Scientist: The target is 6-carboxy-5,6,7,8-tetrahydropterin synthase from Hyphomicrobiales: MTLEFEVYREFCFEAAHALCDPEHPTGGIYRNLHGHSFRVRVTLRGPRVEGEDWVMDLGKLGRRLALLRETLDHSFLNELDGLGKPTLENLCVFIWRDLEADLPAIFEVGVFRDTCNEGCVLRKR

The starting design is an antibody Fv: VH: QVQLVQSGAEVKKPGSSVKVSCKASGYTSGNHGTSWVRQAPGQGLEYLGYIIEWNGDTNYNEKFKGRVTITADKSTSTAYMELSSLRSEDTAVYYCARPVHVDPPYRGQMVWGQGTMVTVSS VL: DVVMTQSPLSLPVTLGQPASISCRSSQSLLVLNLVNLLNWFQQRPGQSPRRLIYKASKRASGVPDRFSGSGSGTDFTLKISRVEAEDVGVYYCMQTLQQPKTFGQGTKLEIK

Predicted complex (target, then binder):
Amino acid sequence: MTLEFEVYREFCFEAAHALCDPEHPTGGIYRNLHGHSFRVRVTLRGPRVEGEDWVMDLGKLGRRLALLRETLDHSFLNELDGLGKPTLENLCVFIWRDLEADLPAIFEVGVFRDTCNEGCVLRKR
Amino acid sequence: QVQLVQSGAEVKKPGSSVKVSCKASGYTSGNHGTSWVRQAPGQGLEYLGYIIEWNGDTNYNEKFKGRVTITADKSTSTAYMELSSLRSEDTAVYYCARPVHVDPPYRGQMVWGQGTMVTVSS
Amino acid sequence: DVVMTQSPLSLPVTLGQPASISCRSSQSLLVLNLVNLLNWFQQRPGQSPRRLIYKASKRASGVPDRFSGSGSGTDFTLKISRVEAEDVGVYYCMQTLQQPKTFGQGTKLEIK
């Protein structure tokens, strides 16, 4: 029986987002600005790598996530050109696609708004 | 080494179209937006729009709506900007730009293409 | 569109002296007390622009610490503590709060 492990790290960030003005959908003044605290979980899955006895070095994972946090934290999500509409689902996709080249064992990305008791999880099938 | 390489300079007649390419290389992560900015000779910078490459969504400066089309080909890591119904006032250097989402040496940087001179004259 | 107004438009400076460039926006760029959506770019002669400052005051990697950004809301300043010959070029502020993103007119920095 081959053992598989799920290992993870989390980070938090603060960001704002807005709905577009219906009368100016491409460039009008934004209405309903919202600020949220977000919690992100990135999970890797696999067997221990031969010779290393881990799925991945969690210190390396942490350093990689710190770079992503700098992009997201204290930002206006609507200005992040690669994100699209700032939904939880699009945040999950943005984060996954940002990380997947460096983290081939990526299995799950969760984005949560704990103060609103809601979240979204993107998981590999 | 992260870079954006644009297609070469073009000379066009009024009323025609131009399509400028912007090829990305050296990126370790995949999913970014590409923005387009132009600069008329001796003038300032003017934003044209962007594309979100993973889903194809675009946003255009209203000034150019109907004349600008921004597209992307993920298989070649290339974005395109096409400007139609060219006028002499469209003479400018056209730039593509993308944020960098990699190691700390690049934090806060944007990568810009070398620029593509488009000249519109009779 | 958000209008960005820079002053001065031309800035002759003696080498080694400080320089200061002002940028004013037609509306506040401070979002929910969280972030100012203001960037500064430098364009050296014959080159593509490069980002110097983002979020009003954060230096991009590789930008010398003689460059600093300050301000909030509608009024922003880029300062160079001691101008060097390589600082010659045009400086632009840019807002990212509202589409389309818009630039100031530019400030041409020259050595006297």

How does it sit?

Colleague: Every structure and outcome here is computed, with no experimental check. Numbering runs sequentially along each chain. VH W54 lies against target helix residues N90, V93 and R97, while CDR-H3 meets target L67, E70, T71 and F94. CDR-L1 covers target strand residues E14 to A16, L33 and H34, and loop residues H74 to F76. VL K55 hydrogen-bonds to that loop's backbone, and VL K101 pairs with target D81.

Scientist: Is the VH H32Y+W54F mutant worse at binding than the start?

Colleague: Yes, it's predicted to be worse, so the start remains the working design. VH H32 only grazes target G82, and tyrosine finds no lasting contact. VH F54 loses the tryptophan's helix packing and its hydrogen bond to the target G82 backbone. Phenylalanine is smaller and has no ring NH, which plausibly contributes.

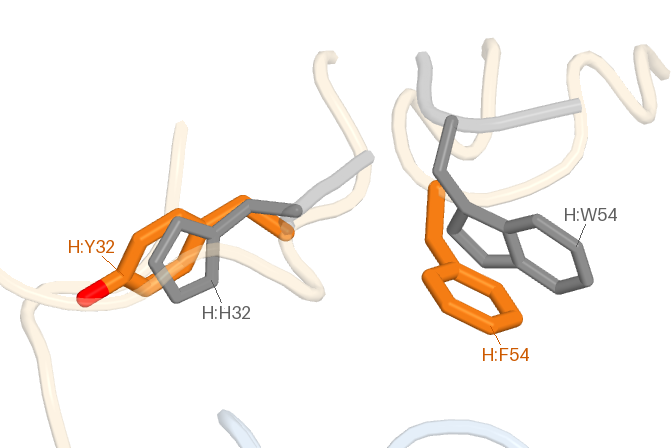
VH H32Y+W54F, with old side chains gray and new ones orange; target residues, blue in other close-ups, are too distant to appear. The close-ups each come from a single predicted structure, whose polar contacts are dashed; the text follows the consensus of the predictions, so the two can differ.

Scientist: Does VL L32G+Q99E weaken the interaction?

Colleague: Yes, it greatly weakens the predicted interaction. VL L32 rests against target L33 and H34, while VL Q99 just brushes target Y30. The mutant can't be placed reliably, so a cost from removing leucine's hydrophobic surface is only an inference.

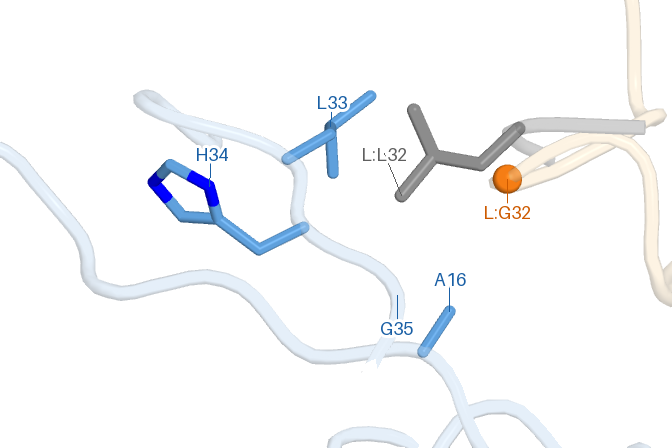
VL L32G beside target A16, L33, H34 and G35.

Scientist: What happens to affinity with VL K55Q+Q98L?

Colleague: Predicted affinity falls. VL K55 hydrogen-bonds to the target backbone at D73 and H74, and VL Q98 does so at target G28. The new contacts are uncertain, but glutamine lacks lysine's charge and leucine's side chain can't hydrogen-bond, so either could matter.

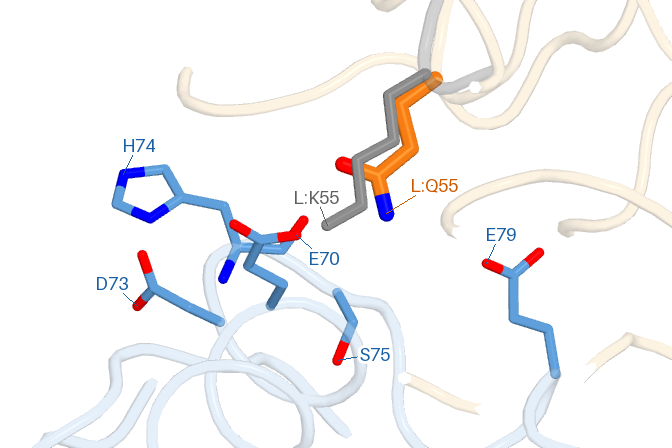
VL K55Q near target D73, H74 and S75.

Scientist: Would VH N31E + VL T96N likely compromise the binder's hold?

Colleague: Yes, the predicted hold is much weaker. VH N31 leans on target R97, and VL T96 hydrogen-bonds to target E79. Glutamate near arginine sounds attractive, but no dependable arrangement emerges to show a salt bridge or say which replacement hurts.

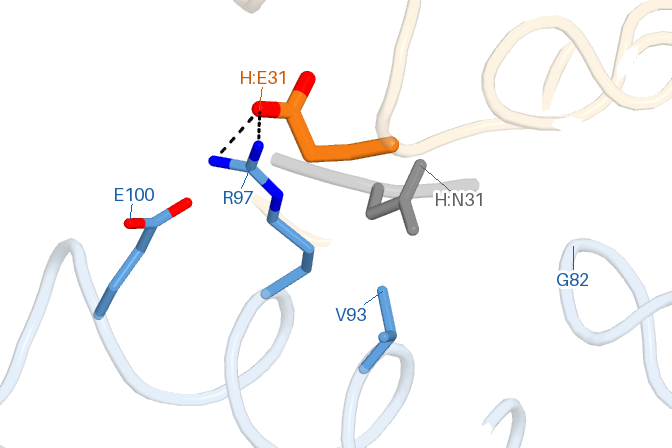
VH N31E with target G82, V93, R97 and E100.

Scientist: Is VH N31E+W54S expected to increase affinity?

Colleague: No; a decrease is expected. Both original residues touch target R97, and the mutant's placement is unresolved. Serine probably can't cover the helix as tryptophan does, though the glutamate may also contribute.

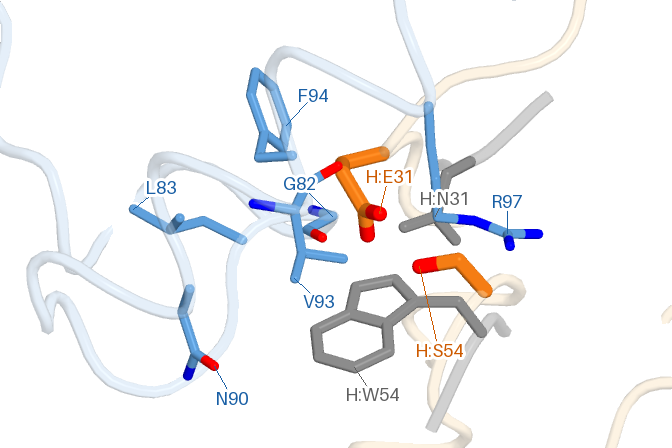
VH N31E+W54S near target G82, N90, V93 and R97.

Scientist: Is VH V102G+P104W worse at binding than the working design?

Colleague: No, it's predicted to be better, and both replacements carry forward. VH V102 skims target L67, while glycine lightly approaches target R64, L67, T71 and D98. VH W104 meets target L67, as the proline does. Glycine may let the loop settle while tryptophan offers more hydrophobic surface, but their effects aren't separated.

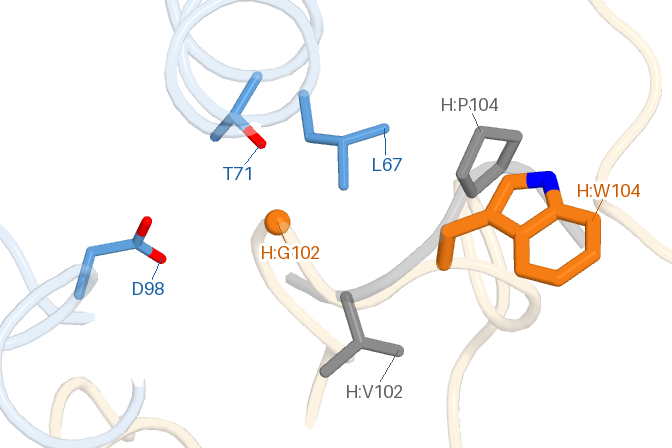
VH V102G+P104W with target L67, T71 and D98.

Scientist: Does VH W54F+H101Y weaken the interaction?

Colleague: Yes, the modelled interaction weakens. VH Y101 keeps histidine's contacts with target T71, D81 and F94 and adds L80. VH F54 retains target V93 and R97 but loses N90 and the G82 hydrogen bond. The backbone bond between VH G30 and target R97 goes too. Those losses make phenylalanine the likelier cause.

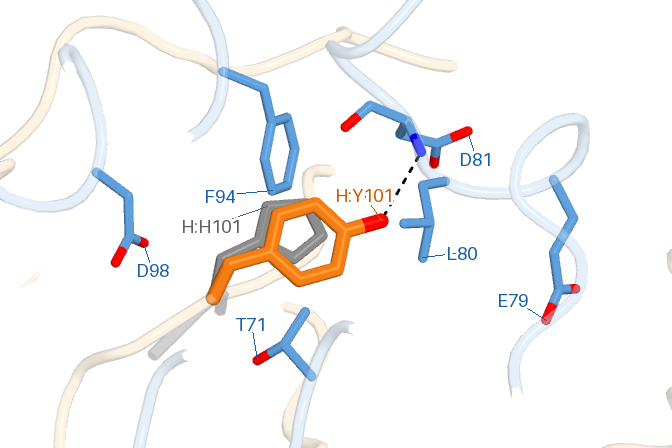
VH H101Y among target T71, L80, D81 and F94.

Scientist: What happens to affinity when VL L32I+L37K is introduced?

Colleague: Computed affinity falls sharply. VL L32 touches target L33 and H34, and VL L37 touches target F76 and E79. The mutant has no trustworthy placement. Isoleucine's branching may fit poorly, or lysine's charge may be costly beside the target's phenylalanine, despite the nearby glutamate.

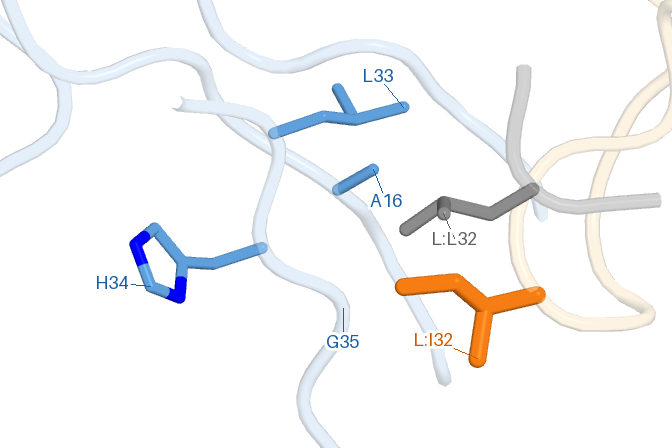
VL L32I beside target A16, L33, H34 and G35.

Scientist: Would VH G102L + VL L34F likely compromise the hold?

Colleague: Yes, it's predicted to loosen. VH L102 presses against target L68, T71 and D98, where glycine makes only glancing contacts. VL F34 keeps target A15, A16 and H74 but loses E14, and VL V31 leaves target L33. The added bulk may shift the loops unfavorably.

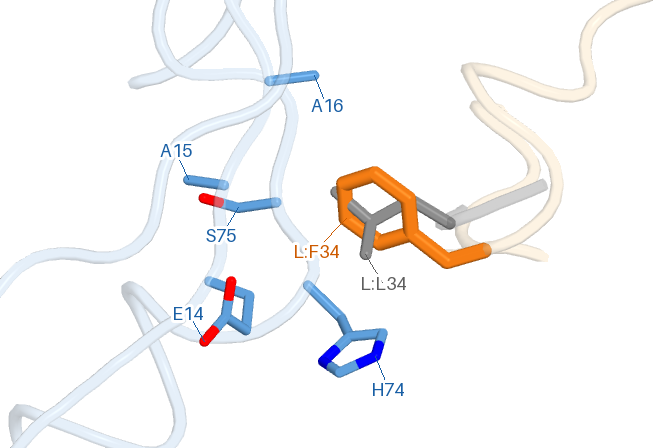
VL L34F with target E14, A15, A16 and H74.

Scientist: Is VH I52T+H101Y expected to increase affinity?

Colleague: Yes, an increase is expected, and both join the working design. VH T52 keeps isoleucine's contact with target G82, adds G84 and hydrogen-bonds to the D81 backbone. VH Y101 sits on target T71 and L80, giving up histidine's D81 and F94 contacts. VH S35 and Y50 also engage target D81, while VH W54 trades target V93 for a bond to the L83 backbone. A small hydroxyl side chain plausibly suits this loop's exposed backbone, though tyrosine may share the credit.

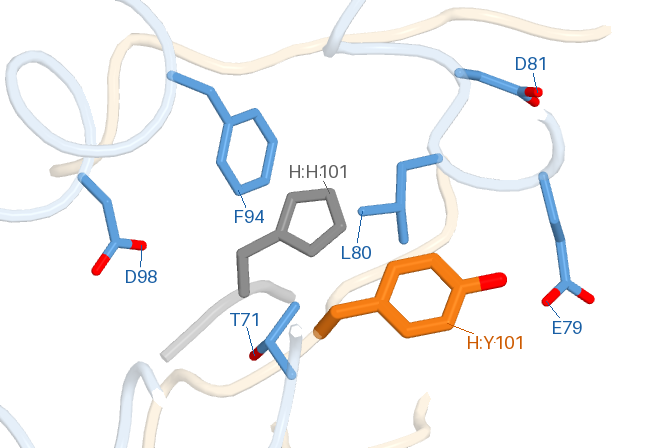
VH H101Y near target T71, L80, D81 and F94.

Scientist: Is VH N31V + VL K55T worse at binding than that design?

Colleague: Yes, it's predicted to be far worse. VH V31 still touches target F94 and R97 and adds G82, but loses asparagine's hydrogen bond to the F94 backbone. The short VL T55 loses lysine's contacts with target D73 and S75. Hydrogen bonds to target D81 and L83 also disappear, suggesting that packing doesn't make up for lost polar contacts.

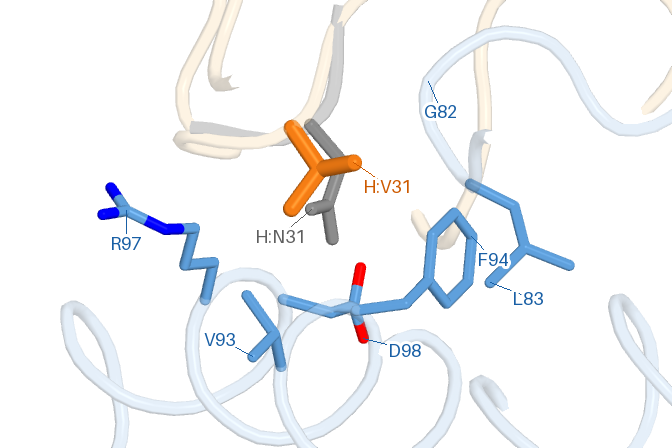
VH N31V beside target G82, F94 and R97.

Scientist: Does VH T52S+W54Q weaken the interaction?

Colleague: Yes, it weakens in the prediction. VH S52 keeps a hydroxyl, yet loses the bond to target D81 and hardly reaches G82 and G84. VH Q54 retains only target R97, losing N90 and the G82 and L83 backbone bonds. Shape seems to matter alongside hydrogen-bonding ability.

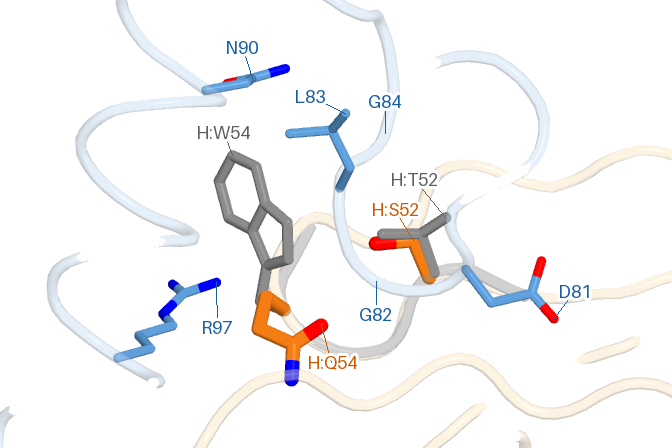
VH T52S+W54Q with target D81 through G84, N90 and R97.

Scientist: What happens to affinity with VH Y101H + VL V35G?

Colleague: Predicted affinity drops steeply. VH H101 touches target F94 instead of tyrosine's T71 and L80, and VL G35 loses valine's contact with target S75. Hydrogen bonds to target D81 and L83 vanish as well. Smaller side chains on both chains may leave the interface poorly supported.

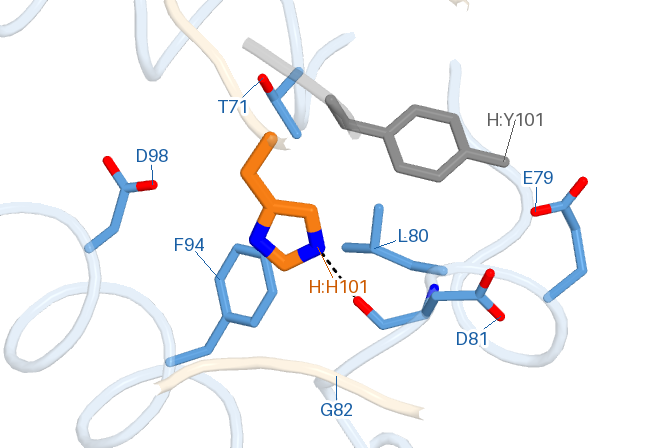
VH Y101H among target T71, L80, D81 and F94.

Scientist: Would VH P105K + VL K101R likely compromise the hold?

Colleague: Unlikely; the hold is predicted to tighten, and both are kept. Neither proline nor lysine at VH 105 makes a lasting target contact. VL R101 preserves the salt bridge to target D81 and adds a hydrogen bond to the E79 backbone. Target D81 gains packing from VH P99 and Y101 but loses contacts with VH S35, Y50 and T52, and VH W104 reaches target E70. Arginine's broad charged group may bridge this acidic loop better, though removing proline could help by reshaping CDR-H3.

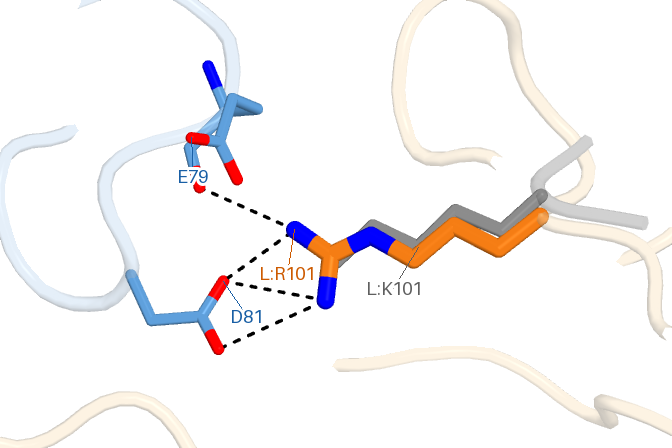
VL K101R with target E79 and D81.

Scientist: Which design is best overall?

Colleague: The one carrying VH I52T+H101Y+V102G+P104W+P105K and VL K101R. It's predicted to bind far better than the start, with a confidently modelled interface: VH: QVQLVQSGAEVKKPGSSVKVSCKASGYTSGNHGTSWVRQAPGQGLEYLGYITEWNGDTNYNEKFKGRVTITADKSTSTAYMELSSLRSEDTAVYYCARPVYGDWKYRGQMVWGQGTMVTVSS VL: DVVMTQSPLSLPVTLGQPASISCRSSQSLLVLNLVNLLNWFQQRPGQSPRRLIYKASKRASGVPDRFSGSGSGTDFTLKISRVEAEDVGVYYCMQTLQQPRTFGQGTKLEIK

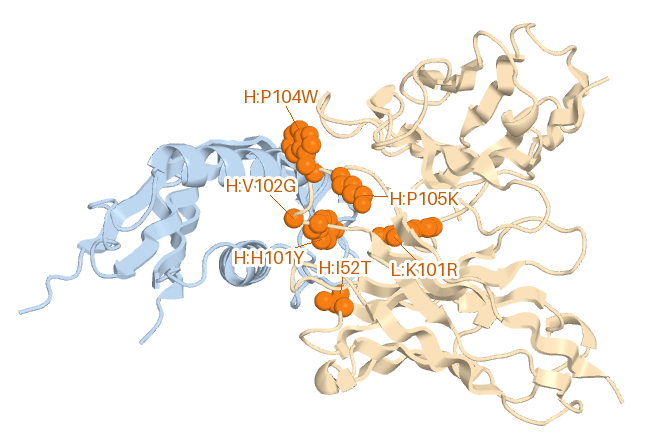
The final complex, with the target pale blue, the binder pale orange and side chains that differ from the start as orange spheres.

Scientist: So what does this target want from a binder?

Colleague: The replacements come in pairs, so individual preferences are inferences. Along the target's E79 to G84 loop, the predictions favor side chains that combine fit with hydrogen bonding: arginine at VL 101, threonine at VL 96 and VH 52, and tyrosine at VH 101, which improves the design alongside VH I52T but not VH W54F. They favor tryptophan at VH 54, spanning that loop and the adjacent helix, and glycine at VH 102 with tryptophan at VH 104 near target L67. VH N31 and VL K55 supply bonds to the target backbone, while aliphatic VL L32, L34, V35 and L37 cover the target's strands and its H74 to F76 stretch.

The predictions disfavor pairs that shrink VH W54, remove those backbone bonds, or put glycine, charge or a differently shaped side chain into that aliphatic patch.